# Fitting a minibinder to the helical face of a DUF1896 protein

A protein surface that mixes greasy and charged groups poses a problem of accommodation: a partner must cover the nonpolar parts closely without stranding the charges away from water. The site considered here, on a DUF1896 family protein from Cyclobacteriaceae, is such a surface. It is largely helical, with aromatic rings and small side chains set among glutamates and an arginine.

The target sequence, which may be one domain of the protein: MKHILKEKLHNYLLSEHPDLLNDLQEDQGITAFIEQKVEGVTSLMEELGGQKIPEYIIVEKCMDALAGEFPPSRYNYILNVLEEEFSNDFLRFQANGILRWEVLNMLRECAQVFDAFDIDRPFEESRELYYAVTGTLHEYLMQQSQENY

The starting minibinder, of 65 residues: MTPRQAEIVIEYALRAIYVFGGNSPEATEVLKRFIKKNLEKFKDSDDPESKELREFLKRTLKELD

Predicted structure:
């Protein structure tokens, strides 16, 4: 069961927090980080394992607990704004196989904006954050176009 | 949120109004409310960043009207 959770957590981080994975890779700490996090849900895993609960449900509940230790995905927030407000650029990046690379660049450009909105505000929709991220992406895309011109 | 952070957020949010072509009354009203909230929050702050923010916010609010 721990092996399944380690694999699922790695896939979760790849899809929701690829910037964290990049930072951990630079520090040679991916495996240790994942092992530490999965060890943190061992008590929950043992508690559920003592009940008549199918393994896939135990895995799901443990993954919900693990995912809950992370803030909302800034990466997927930007991806959503890009798809909704800049759909032509989204499709171009997707077709050229650079979407993930471009969103990671945008994430770096949006860092000050996200930092201004306390990480604990994931339960409150913020129109200010949405517009600030939209404006940041617009600036990034305009600057990119000028550099290629 | 510090005065510098509020300034950054508002500067980038103004870019969003340009993306919507200046015909986004919803975005404009959200930004006006955010500006007024920050004017109240920093109304009595005497540090240079707060003074600069208040000048920026007053100018921006006029332009949005």
């Amino acid at each position: 069961m721990k092996h399944i959770l380690k694999e699922k957590l790695h896939n979760y981080l790849l899809s929701e927090h690829p910037d964290l994975l990049n930072d951990l890779q630079e520090d040679q700490g991916i495996t240790a980080f994942i092992e530490q996090k999965v060890e943190g849900v061992t008590s929950l895993m043992e508690e559920l394992g003592g009940q008549k609960i199918p393994e896939y449900i135990i895995v799901e509940k443990c993954m919900d607990a693990l995912a809950g230790e992370f803030p909302p995905s800034r990466y997927n927030y930007i991806l959503n704004v890009l798809e909704e407000e800049f759909s032509n650029d989204f499709l171009r990046f997707q077709a050229n196989g650079i979407l993930r690379w471009e969103v990671l660049n945008m994430l770096r450009e949006c860092a000050q904006v996200f930092d201004a909105f306390d990480i604990d505000r994931p339960f409150e929709e913020s129109r200010e954050l949405y517009y600030a991220v939209t404006g940041t992406l617009h600036e990034y895309l305009m600057q990119q176009s000028q550099e290629n011109y | 949120m510090t005065p510098r952070q509020a300034e950054i957020v508002i500067e980038y949010a103004l870019r969003a109004i340009y993306v919507f072509g200046g015909n986004s009354p919803e975005a404009t009203e959200v930004l006006k409310r955010f500006i007024k909230k920050n004017l109240e929050k920093f109304k009595d702050s005497d540090d240079p960043e707060s003074k600069e923010l208040r000048e920026f916010l007053k100018r921006t609010l006029k332009e949005l009207d």

None of these binders has been made or tested, and all structures and binding effects are computed.

The binder's helix 1 runs from the target's A116 and F117, past Y131 and G135, to F86 and H138. Its helix 2 lies against the target's R127, E128 and Y131. Throughout, residues numbered up to 65 belong to the binder, and those with higher numbers to the target. Each mutant is built from the incumbent, the best design so far, and compared with it.

## The N-terminus and the charged positions

Assuming the binder acquires M1L and R15L, the complex is predicted to be less stable, and the starting design remains the incumbent. There, M1 in the N-terminal loop rests on A116 and F117, while R15 in helix 1 lies over G135 and forms a salt bridge with E139. The mutant cannot be placed reliably on the target, so its contacts are unknown, and neither swap can be singled out.

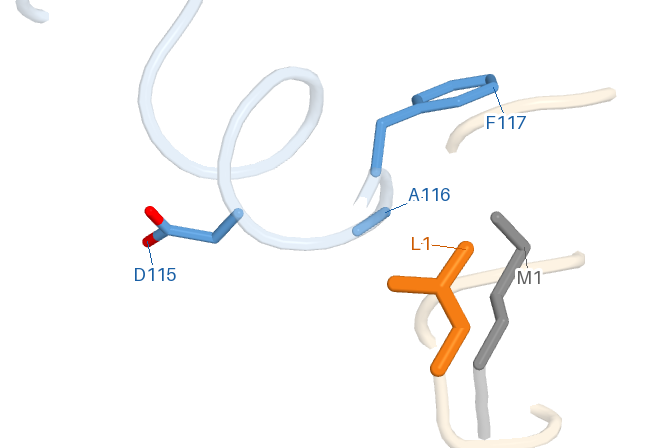
M1L near the target's D115, A116 and F117, with the mutant laid onto the earlier pose; in close-ups the old side chain is gray, the new one orange and target residues blue. Each close-up shows one of several predicted models, with close polar atoms joined by dashes; only those that persist from model to model count as bonds in the text.

For the binder carrying R15A and E26D, association is predicted to be favored, and both swaps are carried forward. A15 gives up the salt bridge but still touches G135 and E139. In helix 2, D26 keeps the glutamate's salt bridge to R127 and adds a hydrogen bond to Y131. The shorter acid may hold its carboxylate where it can serve both partners, although the credit belongs to the pair of swaps.

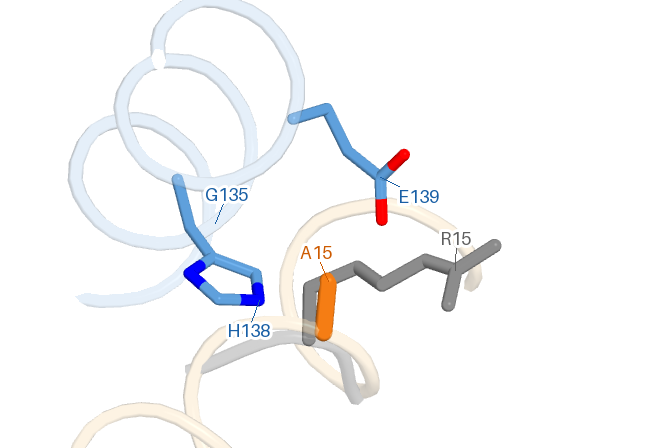
R15A beside the target's G135, H138 and E139.

## The inner face of helix 1

When A13I is set against the incumbent, the predicted advantage in binding goes to the mutant, which takes over. Alanine touches Y131 and A132; isoleucine keeps both and reaches E128, while V19 slips away from T134. The larger side chain probably fills space that a methyl group leaves empty. Even a glutamate can contribute to such packing, through the methylene groups beneath its charge.

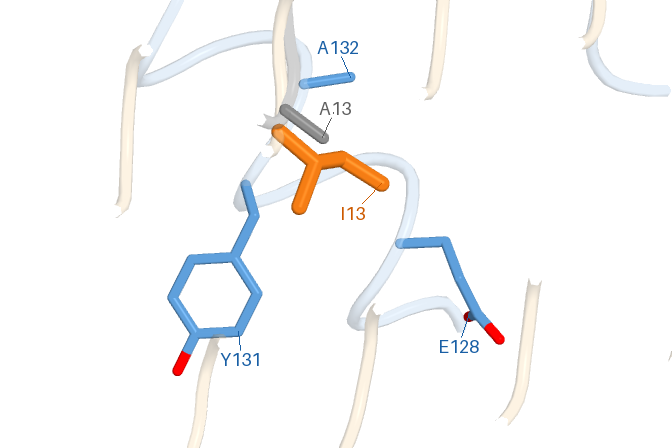
A13I with the target's E128, Y131 and A132.

What V9L produces is weaker predicted binding, and valine stays. One turn earlier on the same helix, V9 meets F117, whereas leucine spreads over V113, A116 and F117. Meanwhile M1 loses its own contact with F117. The leucine may be crowding its neighbor off the ring, so that touching more of the target does not amount to a better fit.

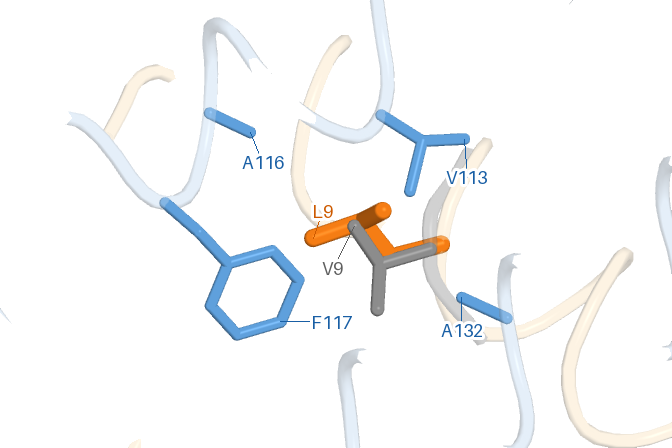
V9L among the target's V113, A116, F117 and A132.

## The N-terminal loop and its surroundings

With M1W and V30L together, the modelled complex is far less stable, and the pair is dropped. In the incumbent, M1 covers A116 and F117, and V30 in helix 2 sits against R127, E128 and Y131. Both swaps add bulk at the interface, but the mutant has no dependable binding geometry in which to locate the trouble.

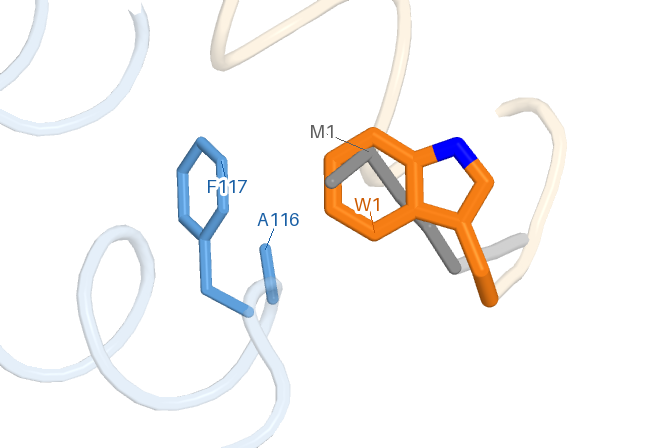
M1W near the target's A116 and F117, with the mutant laid onto the earlier pose.

For the binder carrying M1W alone, predicted association is strongly disfavored relative to the incumbent, and again the position on the target is uncertain. Tryptophan is thus enough to cause a large loss, which leaves the effect of V30L unknown. A broad, rigid indole may be unable to follow the surface of A116 and F117 as a flexible methionine does.

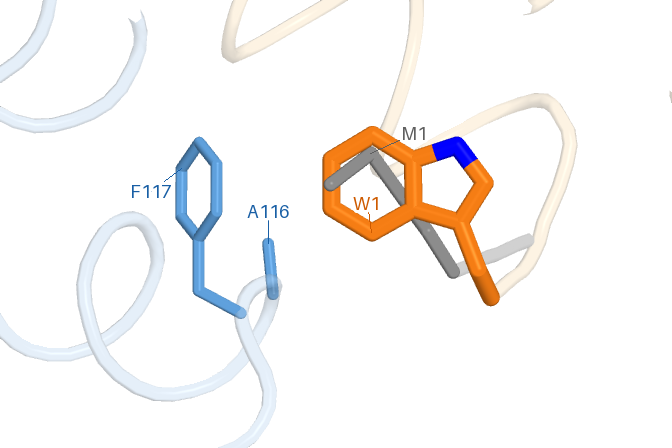
The single swap M1W, laid onto the earlier pose beside the target's A116 and F117.

Between M1L alone and the incumbent, computed binding favors the incumbent. Leucine loses F117 and only grazes A116. Elsewhere A15 gains contact with E139 and D26 settles against Y131, without making up the difference. Leucine and methionine are similar in size and both nonpolar, which suggests that the reach of an unbranched chain matters here.

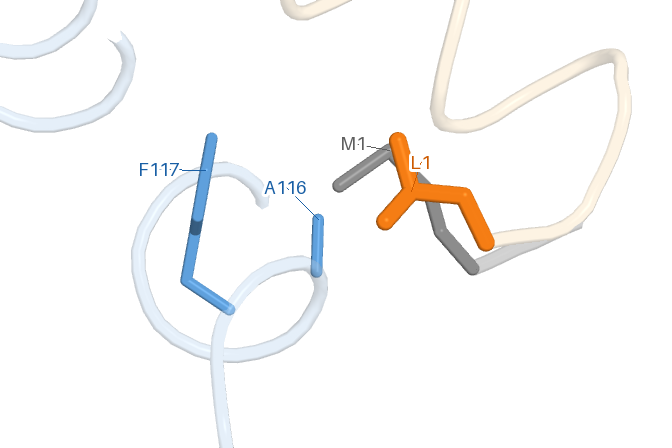
M1L beside the target's A116 and F117.

## The far end of helix 1

The swap A16G yields weaker binding in the model and is not kept. The alanine methyl nestles against Y131 and T134, whereas glycine makes only glancing contact with these residues and G135. New contacts from A15 to E139 and from V19 to T134 do not compensate. Removing the methyl probably leaves a small void, and glycine also tends to destabilize a helix.

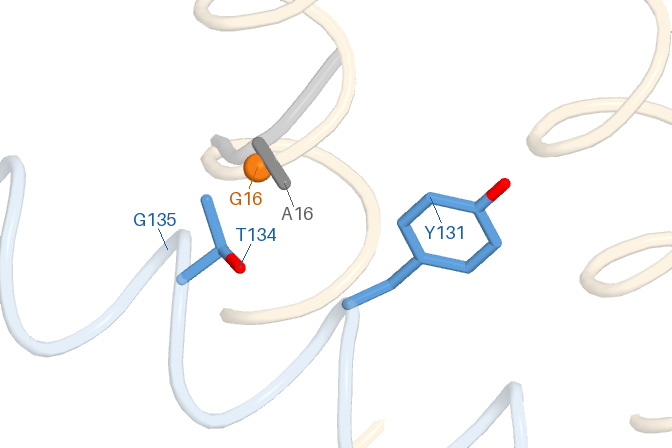
A16G facing the target's Y131, T134 and G135.

Assuming the binder acquires V19H, the complex is expected to be more stable, and this mutant becomes the incumbent. Valine touches only H138 at this stage. Histidine lies against both F86 and H138, and forms hydrogen bonds with H138 and the backbone of E85. Y12 also gains contact with G135, and A15 with E139. Imidazole appears to suit this corner because it combines a flat face for packing with nitrogens for hydrogen bonding.

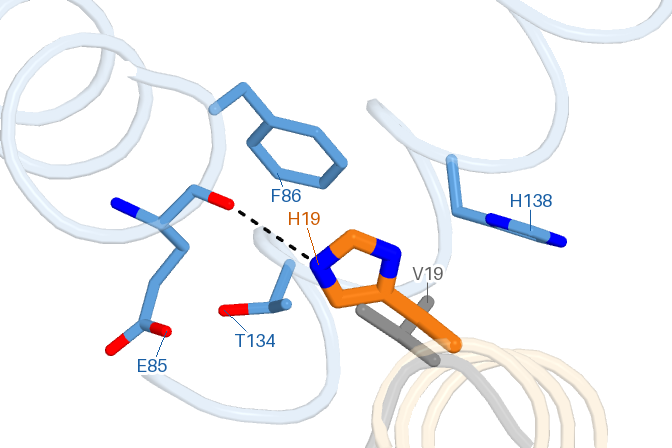
V19H with the target's E85, F86, T134 and H138.

## Around the edges of the interface

For the binder carrying M1Y, association is predicted to be strongly disfavored, so methionine stays. Tyrosine retains A116 but loses F117, while at the other end F20 picks up T134. As with leucine, the F117 contact disappears; as with tryptophan, a ring brings a large penalty. A slender, flexible chain seems the best match among those tried.

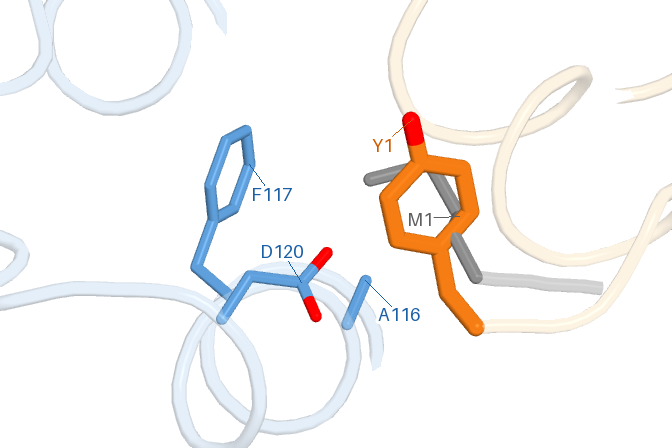
M1Y near the target's A116, F117 and D120.

E11R with V30I, set against the incumbent, gives roughly a tie in predicted binding, and neither is adopted. Position 11 in helix 1 has no persistent contact with the target as either residue. I30 meets R127, E128 and Y131 just as valine does. The binder's R33 no longer lies near the like-charged R127, but any relief of repulsion brings no clear net gain.

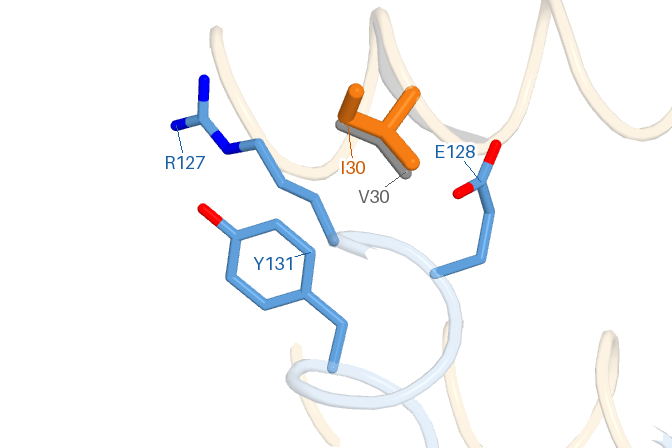
V30I against the target's R127, E128 and Y131.

What Y12M produces is essentially unaltered predicted binding, and tyrosine is retained. The helix 1 tyrosine spans V113, A132, G135, T136 and E139; methionine keeps A132, T136 and E139. In addition, I8 leaves Q112, and the binder's K37 approaches the like-charged R121. These changes do not explain the tie, though it suggests that an aromatic ring is dispensable here.

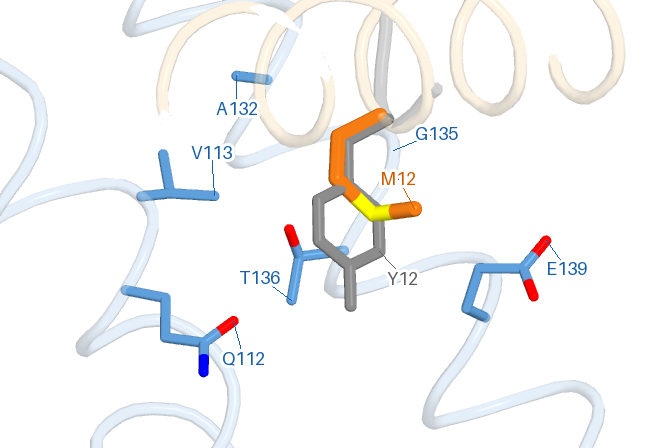
Y12M with the target's Q112, V113, A132, G135, T136 and E139.

If the binder takes on A27R, the computed complex is less stable, and alanine stays. Both side chains touch Y131 from helix 2, but arginine finds no salt bridge, and F20 shifts from Y131 to T134. The long side chain may disturb the close arrangement around the target's tyrosine while offering little in return.

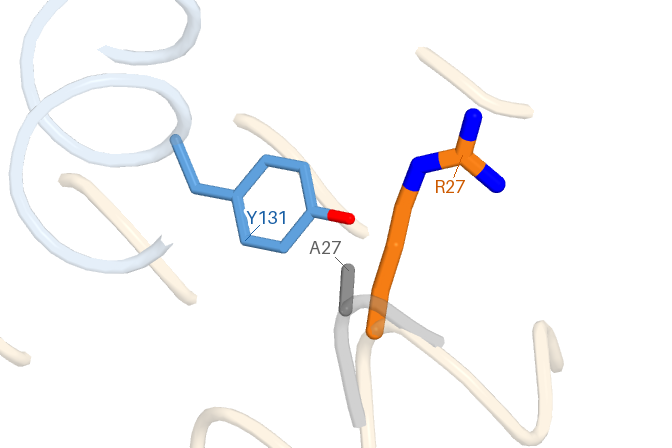
A27R beside the target's Y131.

For the binder carrying Y12S and H19V, predicted association is disfavored, and the incumbent stands. Serine touches A132 and hydrogen-bonds to T136, but abandons the rest of the surface that tyrosine covers. Valine keeps contact with H138 while losing F86 and both hydrogen bonds, and Y18 also leaves H138. Since H19V undoes an earlier gain, the loss cannot be pinned on serine.

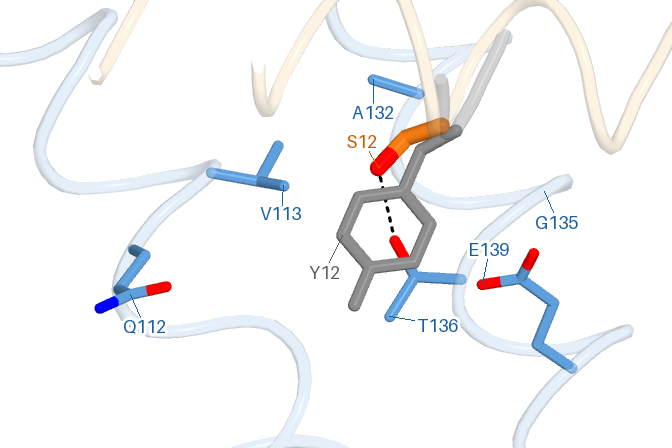
Y12S with the target's Q112, V113, A132, G135, T136 and E139.

## The two helices along the target's Y131 helix

Comparing Y18R plus F20L with the incumbent gives about equal predicted binding, so neither swap is kept. Near the end of helix 1, position 18 trades contact with H138 for a salt bridge to E139. L20 holds on to Y131 but loses the phenylalanine's contact with E85. The swaps may offset each other, or each may matter little.

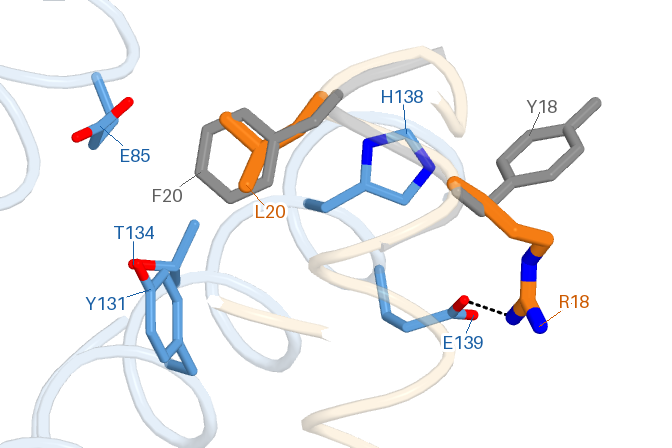
F20L and Y18R with the target's E85, Y131, T134, H138 and E139.

The swap A16L leads to much weaker modelled binding and is discarded. Leucine touches the same Y131 and T134 as alanine, but its neighbors pull away: Y12 and A15 lose G135, and Y18 loses H138. It probably acts as a wedge between the helices. Together with the glycine mutant, this points to a space about the size of a methyl group.

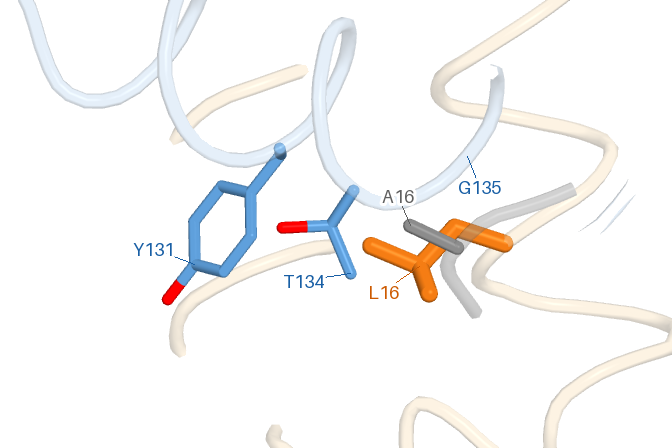
A16L facing the target's Y131, T134 and G135.

Assuming the binder acquires I8L and V30I, the complex is predicted to be about as stable as before, and the incumbent is unchanged. In helix 1, L8 touches Q112 as isoleucine does. I30 again preserves the contacts with R127, E128 and Y131, and R33 again moves away from R127. Both positions appear to tolerate these conservative changes.

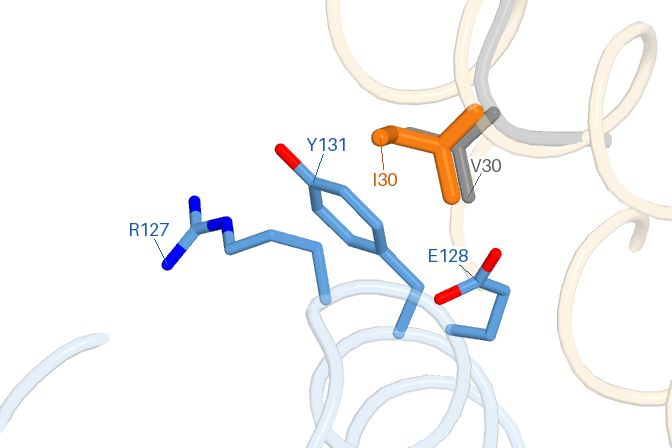
V30I with the target's R127, E128 and Y131.

For the binder carrying E11R alone, computed association is on par with the incumbent, which keeps its glutamate. Neither side chain engages the target consistently, which probably explains why even a charge reversal has little effect. It also suggests that V30I is close to neutral in the earlier pairing with E11R.

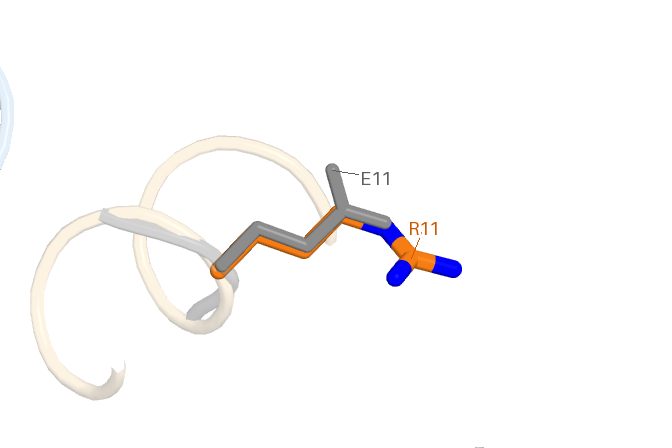
E11R, with no target residue near enough to be drawn.

## What the site asks of a binder

The best design is the incumbent established by V19H, which also carries A13I, R15A and E26D. It is predicted to bind far better than the starting design, and its interface is modelled with confidence.

Its sequence: MTPRQAEIVIEYILAAIYHFGGNSPDATEVLKRFIKKNLEKFKDSDDPESKELREFLKRTLKELD

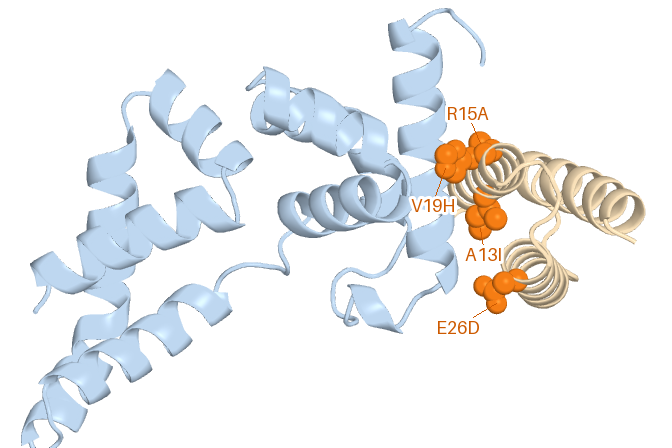
The final complex, with the target pale blue, the binder pale orange and the side chains that differ from the start as orange spheres.

The predictions favor a close fit around the target's Y131, which binder positions 13, 16, 20, 26, 27 and 30 all touch. Position 13 benefits from the bulk of isoleucine, whereas 16 calls for alanine, with glycine apparently too small and leucine much too large. Alanine is also preferred to arginine at 27. Aspartate at 26, bridging R127 and Y131, is favored in combination with alanine at 15, even though that pair sacrifices a salt bridge to E139.

At the two ends of the site, the predictions favor different chemistry. The patch formed by A116 and F117 is best served by methionine at 1 and valine at 9; leucine at either position, and especially tryptophan or tyrosine at 1, should be avoided. The corner formed by E85, F86 and H138 prefers histidine at 19, which can both pack and hydrogen-bond.

There is more latitude at 11, at 12 for methionine, and in the combinations tried at 8, 18, 20 and 30. Overall, the models favor added bulk only where it leaves neighboring side chains well seated, and polar groups where they meet a specific partner.